Target, a DUF1524 domain-containing protein from Bacteroidota (possibly a single domain of it): MAYTKDQMVYKDKYKWTAKSDKDNPNVRHGKEAKELNRSEGYEMRDFINSLADSWKWKDKPVSLYNNLERIIINEVPRDIHKHDEIKKWIEQKYNVFK

Starting antibody Fv: VH: QVQLQESGPGLVKPSETLSLTCTVSGFSVSDYILHWVRQAPGKGLEWLGVIYPGGTTQYNTPFTSRLTISVDTSKNQFSLKLSSVTAADTAVYYCARYQFMTLQHWGQGTLVTVSS VL: EIVLTQSPDFQSVTPKEKVTITCRASQSVEKWLHWYQQKPDQSPKLLIKHASTLESGIPSRFSGSGSGTDFTLTINSLEAEDAATYYCQQSFLIPETFGQGTKLEIK

Predicted structure:
């Protein structure tokens, strides 16, 4: 089950901007080097879904996605921004996602 | 170091509003998920509610009409107001800081007695 | 709401014995089940998080297991200072809920 905007805990706090940079050939689009803007709702949604995909989640309840969103916003150190570094941090602190 | 301390009146009259403050040190109230939990004398723990960074709250179902949790960033405090109290609201009230989706740091608790 | 039911409600035990406390959830909480210890006149203290992860500073005689609906806290070789009330708690769904508690006394 993919995580949707309507399911997100902080949907009323994020900015929901168009993804104009996806159409710019000079902007990196791969998630290995990509940095997460935690104030941008589409970036958060897509990142959470990419984590779920990488952990091969099947039939996980929305509450598990909600808890992952809360961890990213409230617990992941604000000085780490790269997707792979955030994922590694979560994996080091939690045994319940992978 | 992380510390939380509850304060407020120990005695509240029925039908009035119970008001408590949690003063914290070692962190900013604006950066952490913060909870209130209570325990009636001789009874178990009862979750009351939570406030998130940014001010969003969620309350336990029986309290949705009576409970308000709020933050005062300038004083580094968060508070609980419970309106229309009865003897059933007599309890030790705890504030707690959430981390790793658990209640990791607790205040020492404060007893509030509802009595005429 | 998710109801957590602990067993037993009360147990009187001899030091150095193994103690097992169970927590059963009314629906799956996956691994979002945590254990707290509360001594008389004290606030609760986190022991085990996420079903099985021992909190820093907690003695290794404490362990947790389970997933879904059935969870166990185990105390191997009970110490006198382990006399307390133990609570399970779930953080899977709002409202968060606690079990009713299990009181351990030492003979």
């Amino acid at each position: 089950m993919a995580y949707t905007k309507d399911q997100m805990v902080y949907k009323d706090k994020y900015k929901w901007t168009a993804k104009s940079d996806k159409d710019n050939p000079n902007v990196r689009h791969g998630k290995e080097a990509k940095e997460l803007n935690r104030s941008e709702g589409y970036e958060m949604r897509d990142f959470i879904n990419s984590l779920a995909d990488s952990w091969k989640w099947k039939d996980k309840p929305v509450s598990l996605y909600n808890n992952l969103e809360r961890i990213i916003i409230n617990e992941v150190p604000r000085d780490i921004h790269k997707h792979d570094e955030i994922k590694k941090w979560i994996e080091q602190k939690y045994n319940v996602f992978k | 170091q992380v510390q939380l301390q509850e304060s407020g009146p120990g005695l509240v009259k029925p039908s009035e509003t119970l008001s408590l403050t949690c003063t914290v040190s070692g962190f900013s109230v604006s950066d952490y998920i913060l909870h209130w939990v209570r325990q009636a004398p001789g009874k178990g723990l009862e979750w009351l509610g939570v406030i998130y960074p940014g001010g969003t709250t969620q309350y336990n179902t029986p309290f949705t009409s009576r409970l308000t949790i709020s933050v005062d960033t300038s004083k580094n405090q968060f508070s609980l107001k419970l309106s229309s109290v009865t003897a059933a609201d007599t309890a030790v009230y705890y504030c707690a800081r959430y981390q790793f989706m658990t209640l990791q740091h607790w205040g020492q608790g404060t007893l509030v007695t509802v009595s005429s | 709401e998710i109801v957590l039911t602990q067993s037993p409600d009360f147990q009187s035990v001899t030091p150095k014995e193994k103690v097992t406390i169970t927590c059963r959830a009314s629906q799956s909480v996956e691994k979002w089940l945590h254990w707290y210890q509360q001594k008389p006149d004290q606030s609760p203290k986190l022991l085990i998080k996420h079903a099985s992860t021992l909190e820093s500073g907690i003695p290794s005689r404490f362990s947790g297991s389970g997933s879904g609906t059935d969870f166990t806290l185990t105390i191997n070789s009970l110490e006198a200072e382990d006399a307390a009330t133990y609570y399970c708690q779930q953080s899977f769904l709002i409202p968060e809920t606690f079990g009713q508690g299990t009181k351990l006394e030492i003979k």

The site was largely helical, taking in target Lys13, Ser63, Leu64, Asn67, Arg70, Ile71, Asn74, Glu75, Trp89 and Lys93. Target loops added Tyr10, Lys60, Pro61 and the stretch from Tyr94 to Phe97. Numbering runs sequentially along each chain and follows no antibody scheme. All structures and outcomes here were predicted by a model, and binding was never measured. Each variant was built on the incumbent, the best design up to that point, and compared with it.

Heavy-chain Y52E gave a large predicted gain and became the incumbent. In CDR-H2, the tyrosine had rested against target Tyr10 and Arg70 and hydrogen-bonded to the arginine. Glutamate stayed against Tyr10, added a hydrogen bond to it and formed a salt bridge with Arg70. A carboxylate probably suited this spot because it could both accept a hydrogen bond and complement the nearby positive charge.

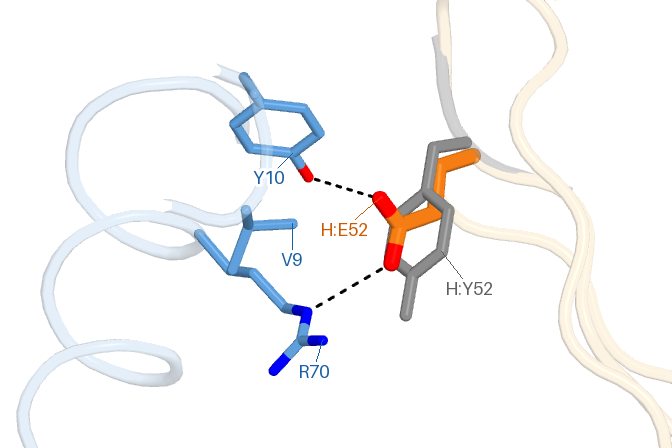
Heavy-chain Y52E, with the old side chain in gray, the new one in orange, and target Val9, Tyr10 and Arg70 in blue. In every panel, a dashed line is a polar contact in that particular model; a bond that most other predictions lack is treated as absent in the text.

Light-chain H50E/F92Q ranked far lower and was dropped. In CDR-L2, His50 had lain against target Tyr94 and Val96, whereas Glu50 touched Tyr94 and Asn95 and hydrogen-bonded to the backbone of Asn95 and Val96. In CDR-L3, Gln92 gave up the phenylalanine's contacts with target Pro61, Ser63 and Leu64 for a backbone hydrogen bond to Asn67. Heavy-chain Met101 also lost its bond to target Glu75. The new polar bonds may not have repaid the lost nonpolar contact, but neither substitution was tested alone.

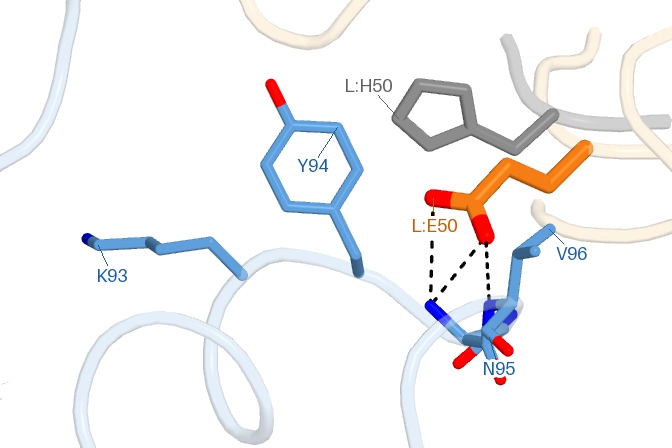
Light-chain H50E beside target Lys93, Tyr94, Asn95 and Val96.

Heavy-chain M101L was predicted to diminish binding, so methionine stayed. This CDR-H3 residue had lain along target Asn67, Arg70 and Ile71. Leucine kept the backbone hydrogen bond to target Glu75 but no longer reached Arg70, and heavy-chain Gly54 lost its backbone bond to target Lys13. The flexible, unbranched methionine may have followed the helix surface more closely.

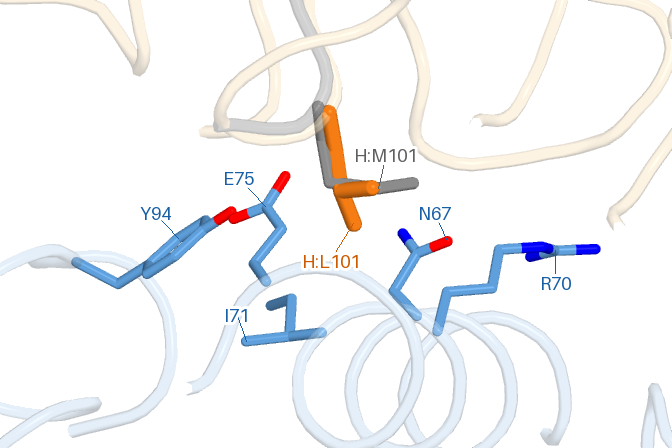
Heavy-chain M101L with target Asn67, Arg70, Ile71, Glu75 and Tyr94.

With light-chain F92L, the design was expected to be a stronger binder, and it took over as incumbent. Leucine let go of target Pro61, kept the ring's contacts with Ser63 and Leu64, and added a backbone hydrogen bond to Ser63. Light-chain His50 gained a backbone bond to target Asn95. A smaller side chain that was still hydrophobic may have let the loop settle against the helix.

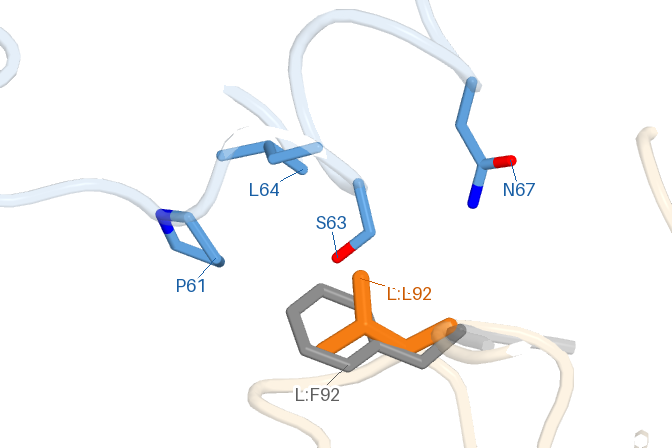
Light-chain F92L with target Pro61, Ser63, Leu64 and Asn67.

Heavy-chain T56V left the ranking about where it was and was not kept. The CDR-H2 threonine had only grazed target Lys13, and valine was just as loosely placed near target Val9 and Tyr10, so there seemed little to gain or lose.

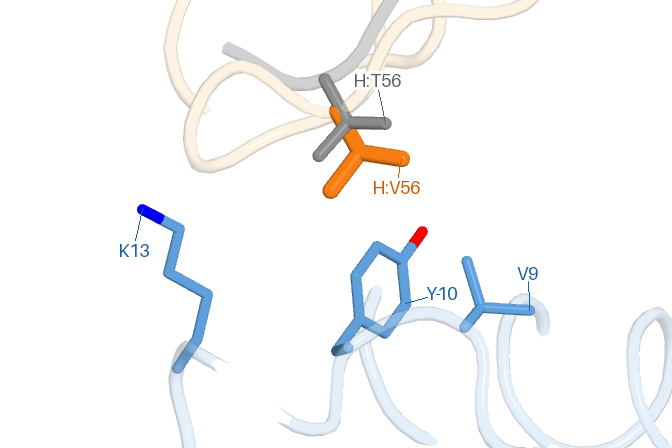
Heavy-chain T56V near target Val9, Tyr10 and Lys13.

The pair I33V/W32F, heavy-chain and light-chain respectively, ranked higher, and both were carried forward. In CDR-H1, Val33 kept the isoleucine's contact with target Asn74 but not with Arg70. In CDR-L1, Phe32 still met target Leu64, Asn67, Val96 and Phe97, giving up only Tyr94. Among heavy-chain residues, Thr56 gained a hydrogen bond to target Lys13, Phe100 reached Trp89, and Met101 made a backbone bond to Tyr94. However, target Arg70 lost its salt bridge to heavy-chain Glu52 and its contact with Met101, and light-chain His50 lost its bond to target Asn95. The smaller side chains may have allowed the interface to reseat, though the credit could not be divided between them.

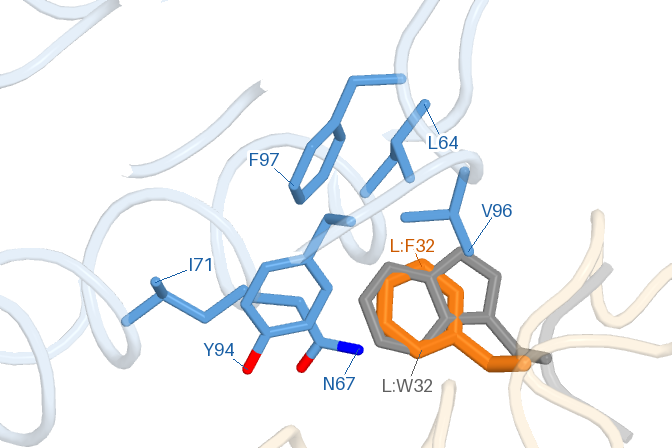
Light-chain W32F among target Leu64, Asn67, Ile71, Tyr94, Val96 and Phe97.

Light-chain K31V brought no clear predicted change and was set aside. Lysine and valine both leaned on target Val96 from CDR-L1, which suggested that this contact did not need a charge. Gains and losses elsewhere in the interface apparently balanced.

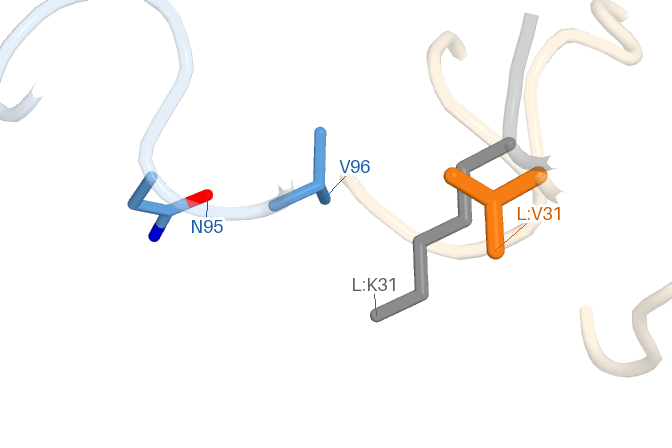
Light-chain K31V next to target Asn95 and Val96.

Heavy-chain D31N ranked about level with the incumbent, which stayed. Both side chains only brushed target Asn74 from CDR-H1, so removing the charge broke no close interaction.

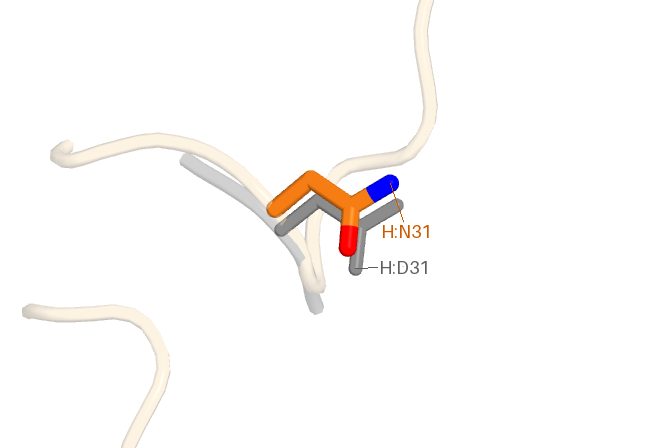
Heavy-chain D31N, with no target residue near enough to be drawn.

Light-chain S52D/I94L was predicted to bind about as well as the incumbent and was not adopted. In CDR-L2, Asp52 turned the serine's faint contact with target Asn95 into a hydrogen bond, while position 94 in CDR-L3 remained at the fringe of target Arg70. A hydrogen bond at an interface's edge often yields little, since it replaces bonds to water.

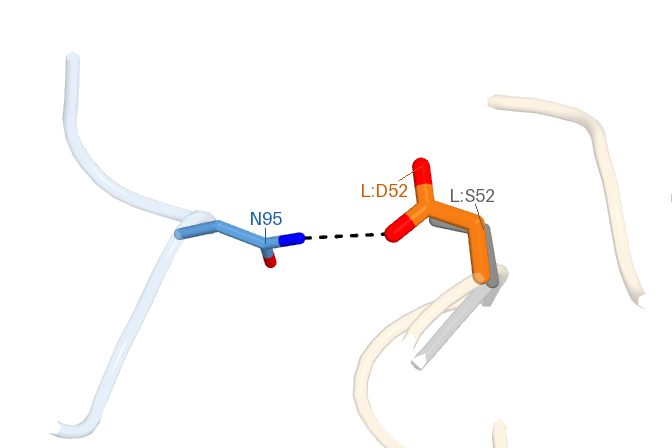
Light-chain S52D with target Asn95.

Heavy-chain F100Y made no appreciable difference to the ranking, and phenylalanine was retained. Either CDR-H3 ring sat against target Trp89, Lys93 and Tyr94, with a backbone hydrogen bond to Glu75. Tyr100 added a backbone bond to target Tyr94, but heavy-chain Met101 lost its own to Glu75, among other exchanges. The extra hydroxyl seemed merely tolerated.

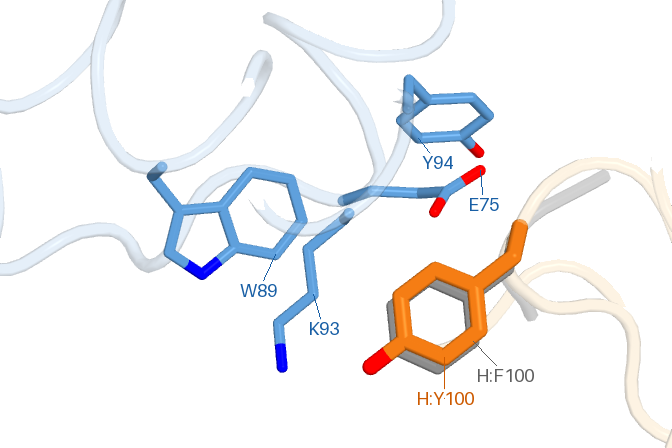
Heavy-chain F100Y with target Glu75, Trp89, Lys93 and Tyr94.

Heavy-chain P53T also ranked about the same and was left out. Proline had scarcely reached target Asn74 from CDR-H2, whereas threonine lay against it and hydrogen-bonded through both backbone and side chain. The salt bridge between heavy-chain Glu52 and target Arg70 returned as well. The contacts did not explain why no gain followed.

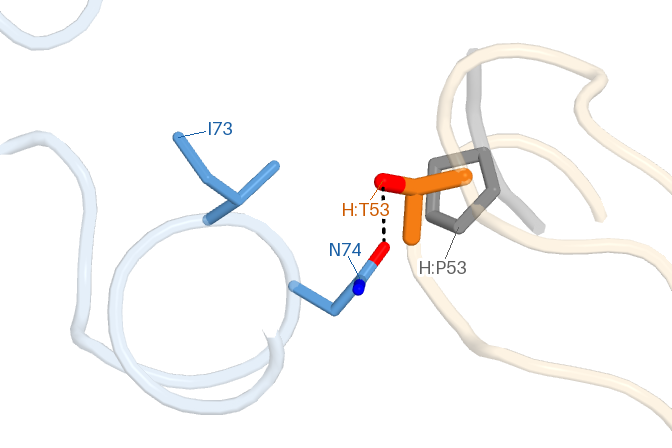
Heavy-chain P53T beside target Ile73 and Asn74.

Heavy-chain E52Y/M101F produced a large predicted loss and was discarded. Tyr52 touched target Asn74 in place of the glutamate's hydrogen bond and contact with Tyr10. Phe101 kept the methionine's contacts with target Asn67, Ile71 and Tyr94 and added Phe97, but lost the backbone bonds to Glu75 and Tyr94. Heavy-chain Phe100 also came away from target Trp89. Undoing the earlier Y52E probably contributed, while the effect of the ring at 101 could not be separated out.

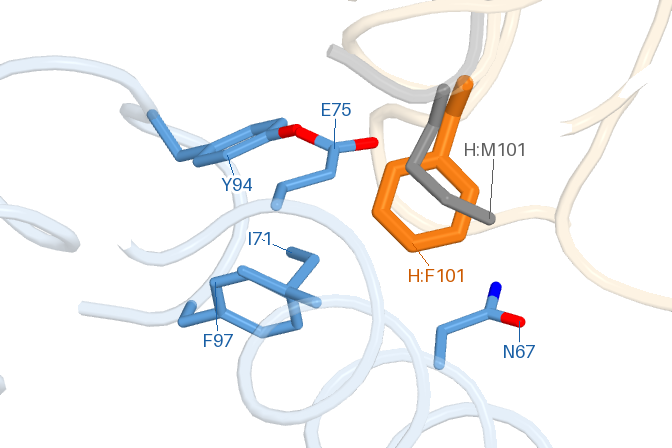
Heavy-chain M101F among target Asn67, Ile71, Glu75, Tyr94 and Phe97.

Heavy-chain T56V, tried on this newer incumbent, was again about neutral in the prediction and was not kept. This time the threonine had a hydrogen bond to target Lys13 to lose. Valine instead nestled against target Tyr10 and Lys13, and heavy-chain Asp31 gained a salt bridge to target Arg78, which together may have compensated.

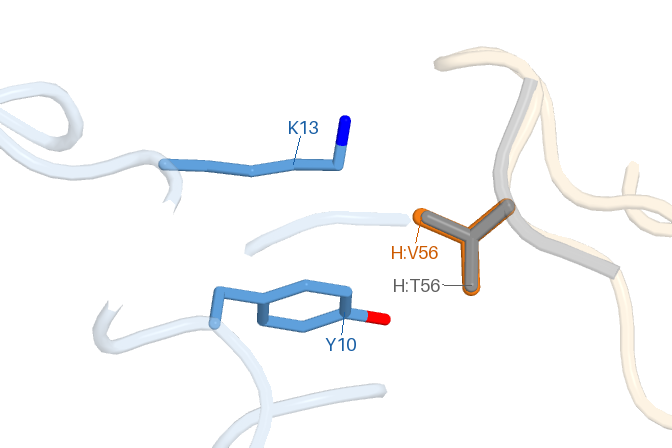
Heavy-chain T56V with target Tyr10 and Lys13.

The heavy-chain E52N variant was expected to be a far weaker binder and was rejected. Shorter and uncharged, asparagine lost the hold on target Tyr10, touching Val9 and hydrogen-bonding to Arg70 instead. The antibody shifted on the target, and although some new contacts formed, heavy-chain Val33, Thr56 and Phe100 parted from target Asn74, Lys13 and Trp89, respectively. Glutamate thus appeared to help position the heavy chain.

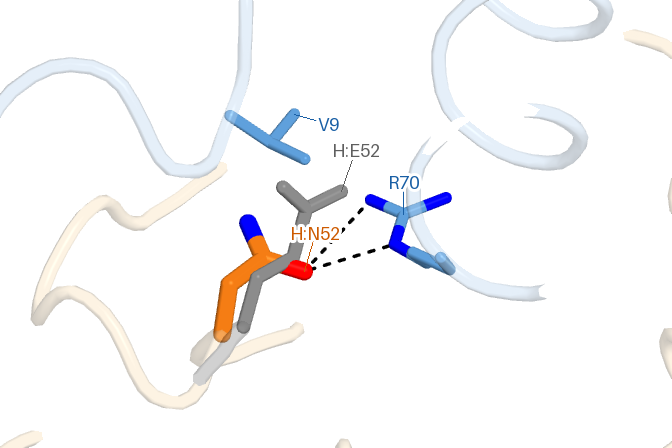
Heavy-chain E52N with target Val9 and Arg70, the old binder superimposed on the new pose.

Heavy-chain D31R ranked neither clearly better nor worse, leaving the incumbent in place. Aspartate had been marginally in touch with target Asn74, and arginine brought a positive charge near target Arg78. Any repulsion seemed small, perhaps because solvent screened it.

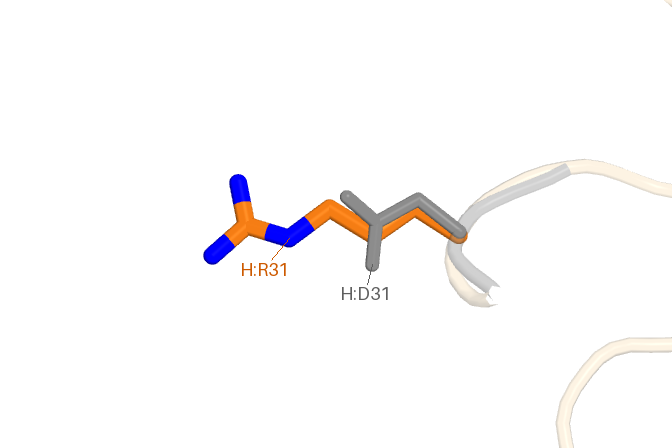
Heavy-chain D31R, with no target residue within drawing range.

Heavy-chain I56, from the substitution T56I, left predicted binding essentially unchanged and was not taken up. Like valine, isoleucine exchanged the hydrogen bond to target Lys13 for contact with Tyr10 and Lys13. Polar and nonpolar branched side chains appeared to serve about equally here.

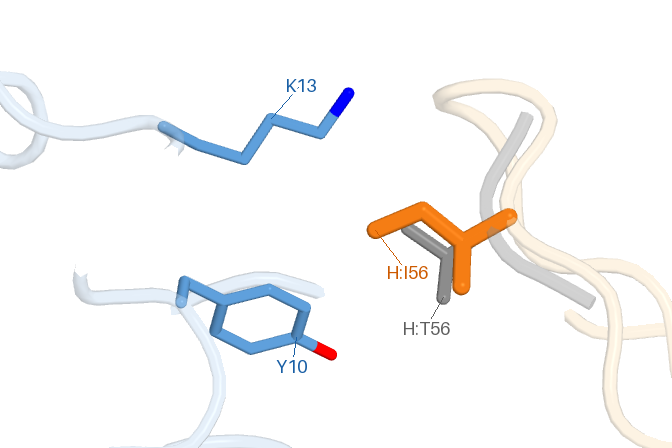
Heavy-chain T56I beside target Tyr10 and Lys13.

Heavy-chain E52Q ranked far worse, and glutamate stayed. Glutamine is nearly the same size and kept both the contact and the hydrogen bond with target Tyr10. Heavy-chain Thr56 lost its bond to target Lys13, but other variants had shed that bond without penalty, so the contacts alone did not explain the drop. The missing negative charge was the likeliest cause, since target Arg70 could attract a carboxylate even without a direct salt bridge.

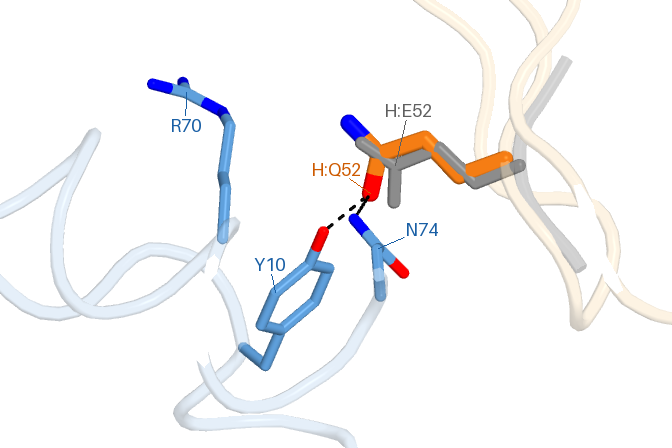
Heavy-chain E52Q with target Tyr10, Arg70 and Asn74.

The best design overall carried heavy-chain I33V/Y52E and light-chain W32F/F92L. It ranked far higher than the starting antibody, and its interface was predicted with confidence.

Its sequence: VH: QVQLQESGPGLVKPSETLSLTCTVSGFSVSDYVLHWVRQAPGKGLEWLGVIEPGGTTQYNTPFTSRLTISVDTSKNQFSLKLSSVTAADTAVYYCARYQFMTLQHWGQGTLVTVSS VL: EIVLTQSPDFQSVTPKEKVTITCRASQSVEKFLHWYQQKPDQSPKLLIKHASTLESGIPSRFSGSGSGTDFTLTINSLEAEDAATYYCQQSLLIPETFGQGTKLEIK

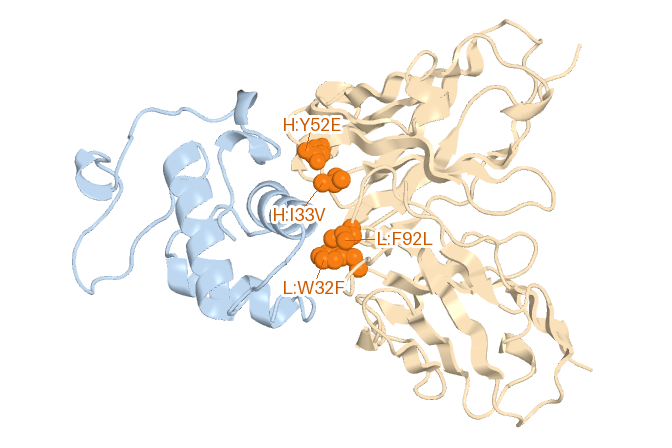
The whole final complex, with the target in pale blue, the antibody in pale orange and the side chains changed from the start as orange spheres.

Above all, the predictions favored glutamate at heavy-chain 52, hydrogen-bonded to target Tyr10 and near Arg70. Tyrosine, asparagine and glutamine all ranked far below it, which pointed to a need for negative charge. In CDR-H3, they favored methionine over leucine at heavy-chain 101, against target Asn67, Ile71 and Tyr94. Either phenylalanine or tyrosine served at heavy-chain 100, against target Trp89, Lys93 and Tyr94. In the best design, the backbone at both positions bonded to target Glu75.

On the light chain, the predictions favored moderately sized hydrophobic side chains: leucine at 92 against target Ser63 and Leu64, and phenylalanine at 32 against target Leu64, Val96 and Phe97, the latter tested only together with valine at heavy-chain 33. The changes to avoid were neutral replacements for heavy-chain Glu52, leucine at heavy-chain 101 and the polar light-chain pair H50E/F92Q. The substitutions tried at heavy-chain 31, 53 and 56 and light-chain 31, 52 and 94 brought no clear predicted gain, even when they added hydrogen bonds.